# Reshaping an antibody interface with a FrmR family regulator

A lone methionine stood out among the mostly charged and polar side chains of this largely helical site. The target was a DNA-binding FrmR family transcriptional regulator from Seleniivibrio, possibly a single domain of it, and the binder was an antibody Fv.

Target sequence: MEQKANEEIVKRLQRANGHLSKVIEMIMEGDADIDVAQQMQAVSKAVINAKNLYIRNSIDSRLEGSAARDLAELSKFL

Starting heavy and light chains: VH: QVQLTESGPGLVAPSQSLSITCTVSGFSLSSSVVHWVRQPPGKGLEWLVVIYQHGFTDYNSALKSRLSISKDNSKSQVFLKMNSLQTDDTAMYYCARQGSTLYWGQGTTLTVSS VL: DIELTQSPATLSVTPGDSVSLSCRASQSIERNLHWYQQKSHESPRLLIKYASRLVSGIPSRFSGSGSGTDFTLSINSVETEDFGMYFCQQDKDIPLTFGGGTKLEIK

Here is the predicted structure of the unmutated complex.
């Protein structure tokens, strides 16, 4: 169901938001640049992955029948 | 300064339910991530649950069927509930705020005994 | 879930000895490994964050090293106040997990 897919997107984004809050505090506490960079990269990757899943789910939900299947297959190559 | 204080019933009979409150100060609960962790006497630490800024939760999968967490941002309180208590649920229960690492409360002891 | 395995379970030493405690992760946690000391009836006390960063106020005889899956807490010249339990904890992924602990005790 589209509702369950959107719940997963929201959950991923809320986890990423919690992680971002951690990164902000690391910077404020003067943590090592390498540690901050690694955590910030992890947050960025998590948000990008959630965005991609959201877009794919939105495309799939707007299509019906065999055309929907074909376009969904092609979207895997973007 | 950041402070977390747990309060609970202390002693509970088996099969009953646990309700523990974490009262926080020195930070805004609506913009913070809070965890619960327990420690049986003489044993290691076991993570139970997290509640995120916007209210989503992740639970320890082994305990998920018995746990729930909620919060009231305006009262600065986080609530942990656990059903169907058994003697091996006897432990010190901590709430902890997630910063760069965990900031721990003082803990409150729960004893599950007849 | 990421499992943390600590060894040894118990380490008996004389004050003045230097020791190393091991924590191994079941998969890479990069540097998301933190070390705690816990004495009887107290909350855990953070010693080292992000594998090697000494927390302000912690004596410099404590140090941490490692990344990925293998981590070490070292105590140079153990003092009587250092006896107690030591835990590693990871926050790379949810659920947060803790090692089983190493008990540092006087011989």
């Amino acid at each position: 169901m589209e509702q369950k897919a959107n719940e997963e997107i929201v959950k991923r984004l809320q986890r990423a938001n919690g992680h971002l809050s951690k990164v902000i505090e690391m910077i404020m506490e003067g943590d090592a640049d390498i540690d901050v960079a690694q955590q910030m990269q992890a947050v960025s990757k998590a948000v990008i992955n959630a965005k991609n899943l959201y877009i794919r789910n939105s495309i799939d939900s707007r299509l019906e029948g065999s055309a929907a299947r074909d376009l969904a297959e092609l979207s895997k190559f973007l | 300064q950041v402070q977390l204080t747990e309060s609970g019933p202390g002693l509970v009979a088996p099969s009953q339910s646990l309700s523990i409150t974490c009262t926080v100060s020195g930070f805004s609960l609506s913009s913070s991530v809070v965890h619960w962790v327990r420690q049986p006497p003489g044993k290691g630490l076991e993570w139970l649950v997290v509640i995120y800024q916007h209210g989503f939760t992740d639970y320890n999968s082994a305990l998920k069927s018995r746990l729930s967490i909620s919060k009231d941002n305006s009262k600065s309180q986080v609530f942990l509930k656990m059903n169907s208590l058994q003697t091996d649920d006897t432990a010190m229960y901590y709430c902890a705020r997630q910063g760069s690492t965990l900031y721990w409360g003082q803990g409150t002891t729960l004893t599950v005994s007849s | 879930d990421i499992e943390l395995t600590q060894s040894p379970a118990t380490l008996s030493v004389t004050p003045g000895d230097s020791v190393s405690l091991s924590c191994r992760a079941s998969q890479s946690i990069e540097r998301n490994l933190h070390w705690y000391q816990q004495k009887s009836h107290e909350s855990p006390r953070l010693l080292i964050k992000y594998a090697s960063r000494l927390v302000s106020g912690i004596p410099s005889r404590f140090s941490g090293s490692g990344s990925g899956t293998d981590f070490t807490l070292s105590i140079n010249s153990v003092e009587t106040e250092d006896f107690g339990m030591y835990f590693c904890q990871q926050d790379k992924d949810i659920p947060l997990t803790f090692g089983g602990g190493t008990k540092l005790e006087i011989k």

All structures and binding outcomes here were computed, not measured. Numbering runs sequentially along each chain. Binder residues are labelled heavy or light, and all others belong to the target. Each variant was built on the baseline, the best design up to that point.

## 1. Heavy D58F

Heavy D58F yielded a binder predicted to grip the target about as firmly as the baseline, which was kept. In CDR-H2, the aspartate had formed a salt bridge with Arg15, and the phenylalanine rested against that residue instead. Aromatic rings pair well with arginine, which may have offset the lost charge pair.

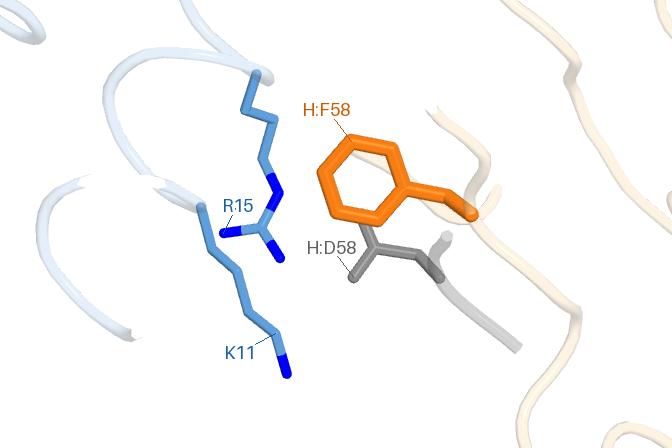
Heavy D58F near Lys11 and Arg15, with the old side chain gray, the new one orange and target residues blue. Dashes in these pictures mark polar contacts in a single prediction; the description keeps to bonds found in a majority of the models.

## 2. Light Y50L

According to the model, light Y50L likely had little effect on binding, and it was not adopted. The CDR-L2 tyrosine had touched both Asp35 and the site's methionine, Met26, while leucine touched only Asp35. New hydrogen bonds, from the heavy Ser100 backbone to Glu25 and from light Arg31 to Gln38, may have compensated.

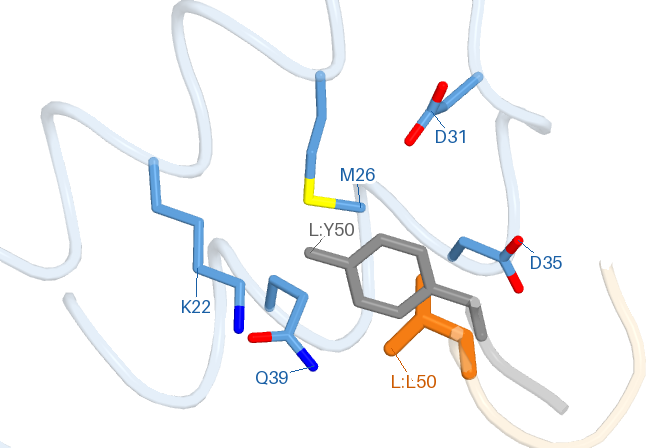
Light Y50L with Lys22, Met26, Asp31, Asp35 and Gln39.

## 3. Light Y50G and R53D

Light Y50G with R53D was likely detrimental to binding, so the baseline stayed. Glycine gave up Met26 and only grazed Asp35. The arginine, also in CDR-L2, had lain against Ala32 and formed a salt bridge with Asp35, whereas aspartate put a like charge beside Asp35. Lost packing and repulsion were both plausible causes.

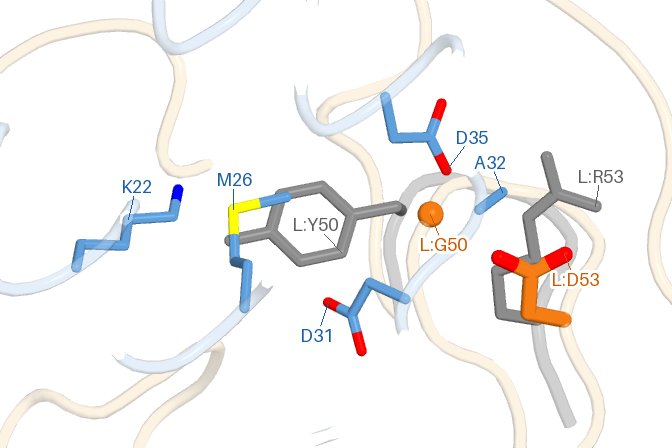
Light Y50G and R53D with Met26, Ala32 and Asp35.

## 4. Heavy Q53Y

The predicted grip of the heavy Q53Y variant loosened, and it was set aside. The CDR-H2 glutamine had hydrogen-bonded to Ser21. Tyrosine instead leaned on Asn17 and hydrogen-bonded to it, apparently a poor exchange for the slimmer amide's link to the serine.

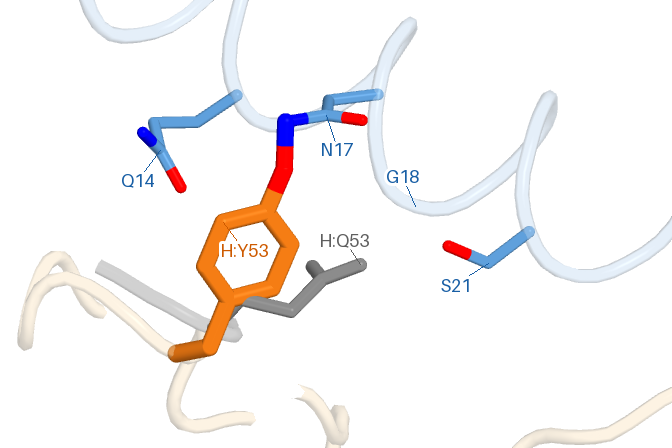
Heavy Q53Y with Asn17, Gly18 and Ser21.

## 5. Heavy V34I and F56I

The binder was altered by heavy V34I and F56I. Its modelled grip stayed much as it was, and neither was retained. Heavy position 34, in CDR-H1, made no lasting target contact with either side chain. In CDR-H2, isoleucine lost the phenylalanine's contact with Val10 but kept Lys11 and Gln14, including a backbone hydrogen bond to the latter. The ring seemed dispensable.

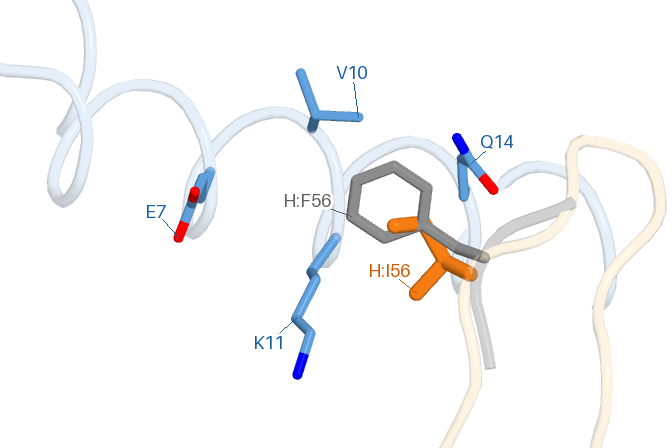
Heavy F56I with Val10, Lys11 and Gln14.

## 6. Heavy G99H

The model estimated that heavy G99H diminished binding, so it was dropped. The CDR-H3 glycine had just brushed Lys22 and Glu25. Histidine pressed against Glu25 and Glu29 and hydrogen-bonded to both, while heavy Tyr103 lost its bond to Glu29. Extra contacts were not enough, perhaps because the loop needed glycine's small size or flexibility.

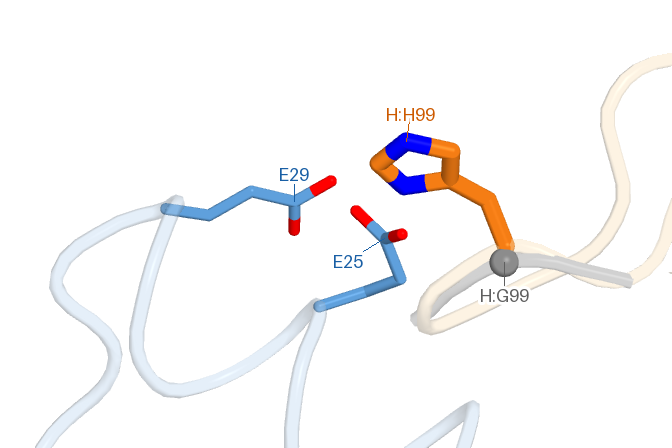
Heavy G99H with Glu25 and Glu29.

## 7. Heavy F56A

Heavy F56A yielded a binder expected to hold the target more firmly, and it became the baseline. Alanine gave up Val10 and Lys11 but kept the packing and backbone hydrogen bond with Gln14. On either side, the backbones of heavy Gly55 and Thr57 gained hydrogen bonds to Gln14 and Lys11, respectively. Removing the ring may have let the loop settle against the helix.

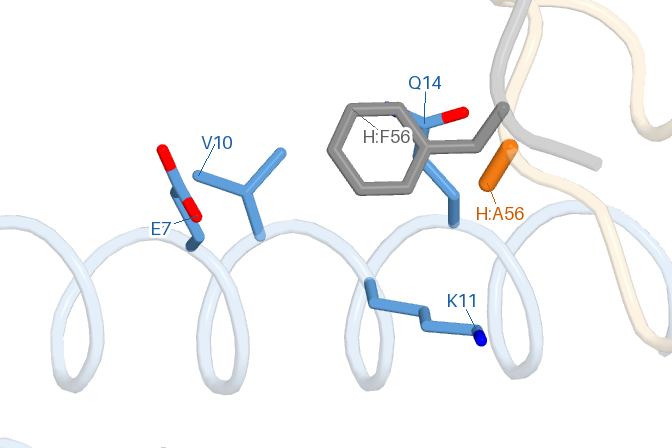
Heavy F56A with Val10, Lys11 and Gln14.

## 8. Heavy Q53P

From what the model said, heavy Q53P likely weakened binding, and it went no further. Proline sat against Gly18 but could not make the glutamine's hydrogen bond to Ser21. The bonds from heavy Gly55 to Gln14 and heavy Gln98 to the Gly18 backbone also disappeared. Both replacements at this position had lost Ser21, suggesting that this link mattered.

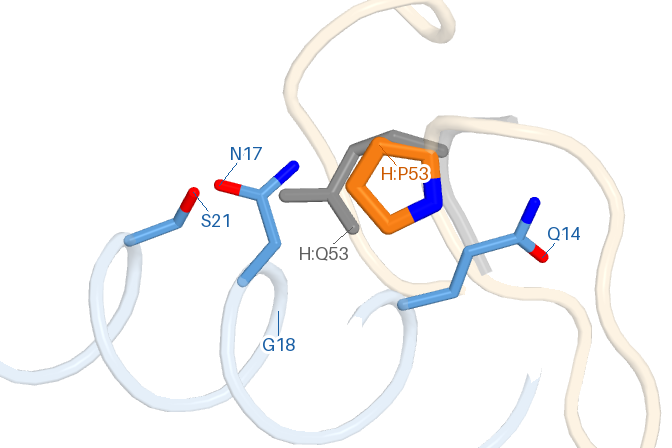
Heavy Q53P with Gln14, Gly18 and Ser21.

## 9. Heavy S100R

Heavy S100R was likely neutral for binding, leaving the baseline unchanged. The CDR-H3 serine had touched Met26 and hydrogen-bonded to Glu29. Arginine lay along Glu25, Met26 and Glu29, bonded to Glu25 through its backbone and formed a salt bridge with Asp31. The cost of immobilizing a long, well-hydrated side chain may have cancelled those gains.

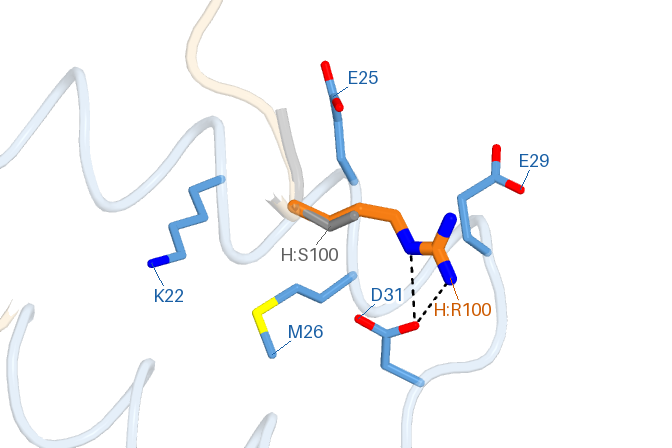
Heavy S100R with Glu25, Met26, Glu29 and Asp31.

## 10. Heavy H54D and T57K

With heavy H54D and T57K, the predicted grip loosened sharply, and the pair was discarded. In CDR-H2, the histidine had rested on Gln14 and the threonine backbone had bonded to Lys11. The variant could not be placed reliably on the target, so contacts could not explain the loss, and neither substitution could be singled out.

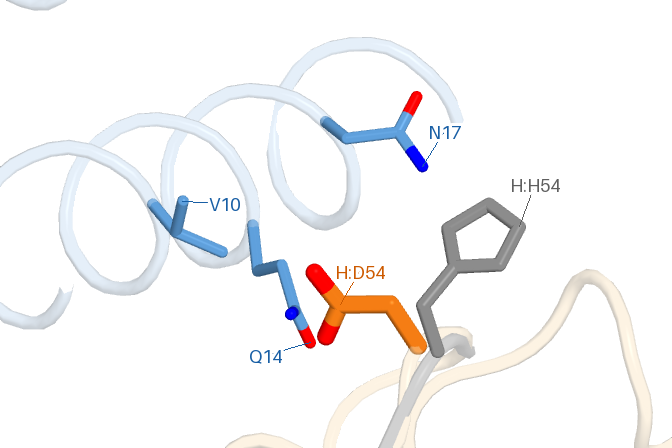
Heavy H54D near Val10, Gln14 and Asn17, with the variant laid onto the earlier design's pose.

## 11. Light R53Q

Light R53Q was introduced, and the computed grip remained about the same, as did the choice of baseline. Glutamine replaced the salt bridge to Asp35 with a hydrogen bond and touched Asp31 instead of Ala32. A neutral hydrogen-bond donor appeared sufficient beside these acidic residues.

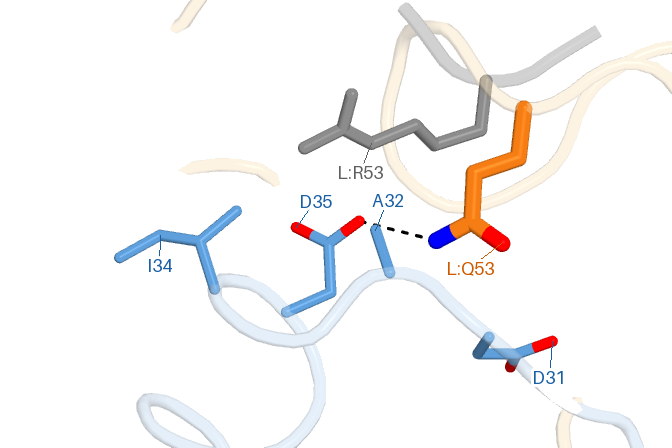
Light R53Q with Asp31, Ala32 and Asp35.

## 12. Heavy G99F and S100K

The model estimated that heavy G99F with S100K greatly diminished binding, and neither was kept. The glycine had skimmed Lys22 and Glu25, and the serine had engaged Met26 and Glu29, but the variant had no dependable bound arrangement. Since arginine had been tolerated at heavy position 100 and histidine had fared poorly at 99, the phenylalanine was the likelier cause, though it was not tested alone.

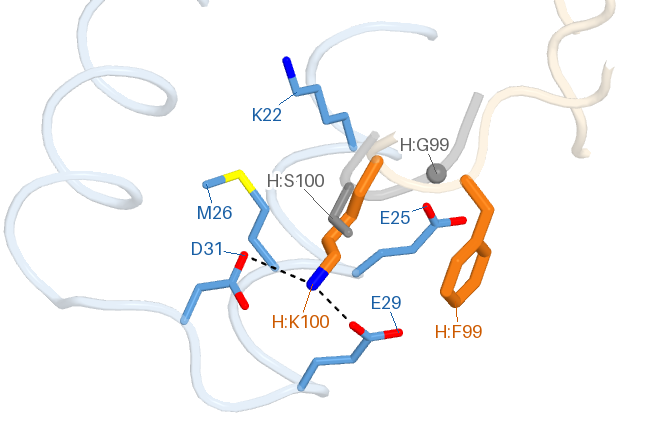
Heavy G99F and S100K with Lys22, Glu25, Met26 and Glu29.

## 13. Heavy R97K

Heavy R97K gave a binder predicted to hold on about as firmly as the baseline, which remained in place. Lysine preserved this CDR-H3 position's salt bridge with Glu25, suggesting that either positive side chain could serve.

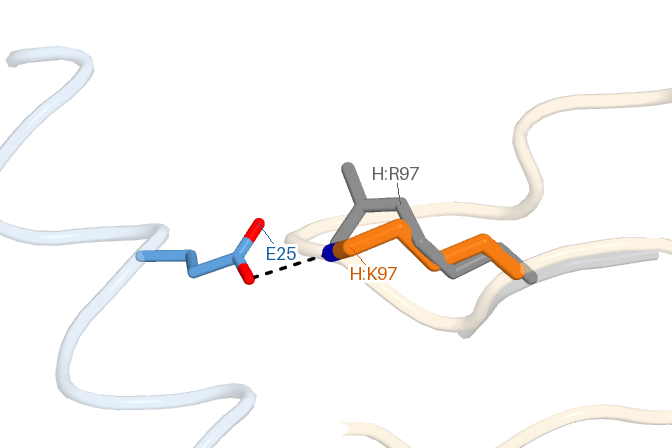
Heavy R97K with Glu25.

## 14. Heavy H54K and A56L

By the model's account, heavy H54K with A56L likely enhanced binding, and this variant became the baseline. Lysine rested on Gln14 as histidine had. Leucine kept alanine's Gln14 contacts and also reached Lys11 and Arg15. The backbone bonds from heavy Gly55 and Thr57 were lost, as was a salt bridge from heavy Asp58 to Lys11. Packing against the target's long side chains may have outweighed these losses, but the credit belonged to the pair.

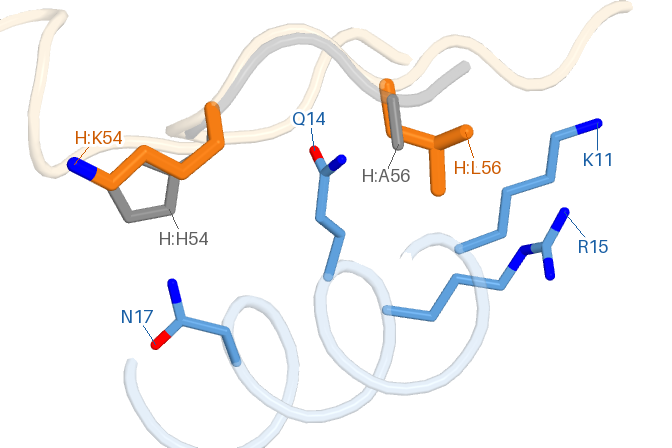
Heavy H54K and A56L with Lys11, Gln14 and Arg15.

## 15. Light Y50W

Light Y50W was likely beneficial for binding and was carried forward. In this baseline, the tyrosine had touched Lys22, Met26 and Asp35 and hydrogen-bonded to Lys22. Tryptophan kept that packing, extended it to Gln39 and hydrogen-bonded to Asp31 instead. Nearby, heavy Ser100 switched its bond from Glu29 to Asp31. The broad indole, with its NH donor, plausibly suited a methionine surrounded by polar groups.

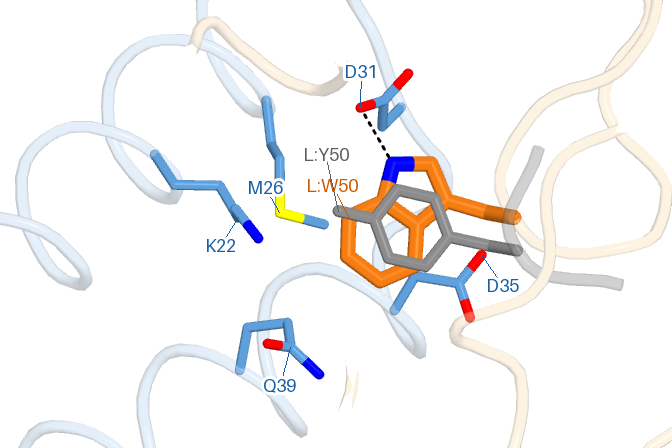
Light Y50W with Lys22, Met26, Asp31, Asp35 and Gln39.

## The resulting design

The best design combined heavy H54K, heavy F56L (by way of alanine) and light Y50W. It was predicted to bind far better than the starting antibody, with a confidently modelled interface.

Final sequences: VH: QVQLTESGPGLVAPSQSLSITCTVSGFSLSSSVVHWVRQPPGKGLEWLVVIYQKGLTDYNSALKSRLSISKDNSKSQVFLKMNSLQTDDTAMYYCARQGSTLYWGQGTTLTVSS VL: DIELTQSPATLSVTPGDSVSLSCRASQSIERNLHWYQQKSHESPRLLIKWASRLVSGIPSRFSGSGSGTDFTLSINSVETEDFGMYFCQQDKDIPLTFGGGTKLEIK

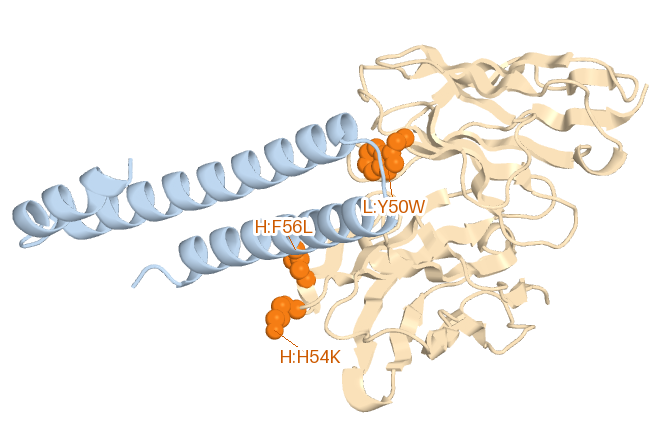
The whole final complex, with the target pale blue, the binder pale orange and side chains that differ from the start as orange spheres.

## What this target wants from a binder

The predictions favored tryptophan at light position 50, covering Met26 and its neighbors. Along Lys11, Gln14 and Arg15, they favored leucine at heavy 56 together with lysine at heavy 54. Alanine at heavy 56 also outperformed phenylalanine, so bulk alone did not explain the preference. Heavy 53 did best as glutamine, reaching Ser21, and heavy 99 as glycine.

Complementary charges surrounded these positions. Heavy Arg97 met Glu25, light Lys49 met Glu29 and Asp31, light Arg31 met Asp35, and light Asp91 met Lys22, although only the first was varied, and lysine served equally well there. Heavy 58 tolerated phenylalanine, heavy 100 arginine and light 53 glutamine.

The predictions argued against bulky residues at heavy 99, tyrosine or proline at heavy 53, and heavy H54D combined with T57K. They also disfavored removing the light 50 side chain while placing a negative charge beside Asp35.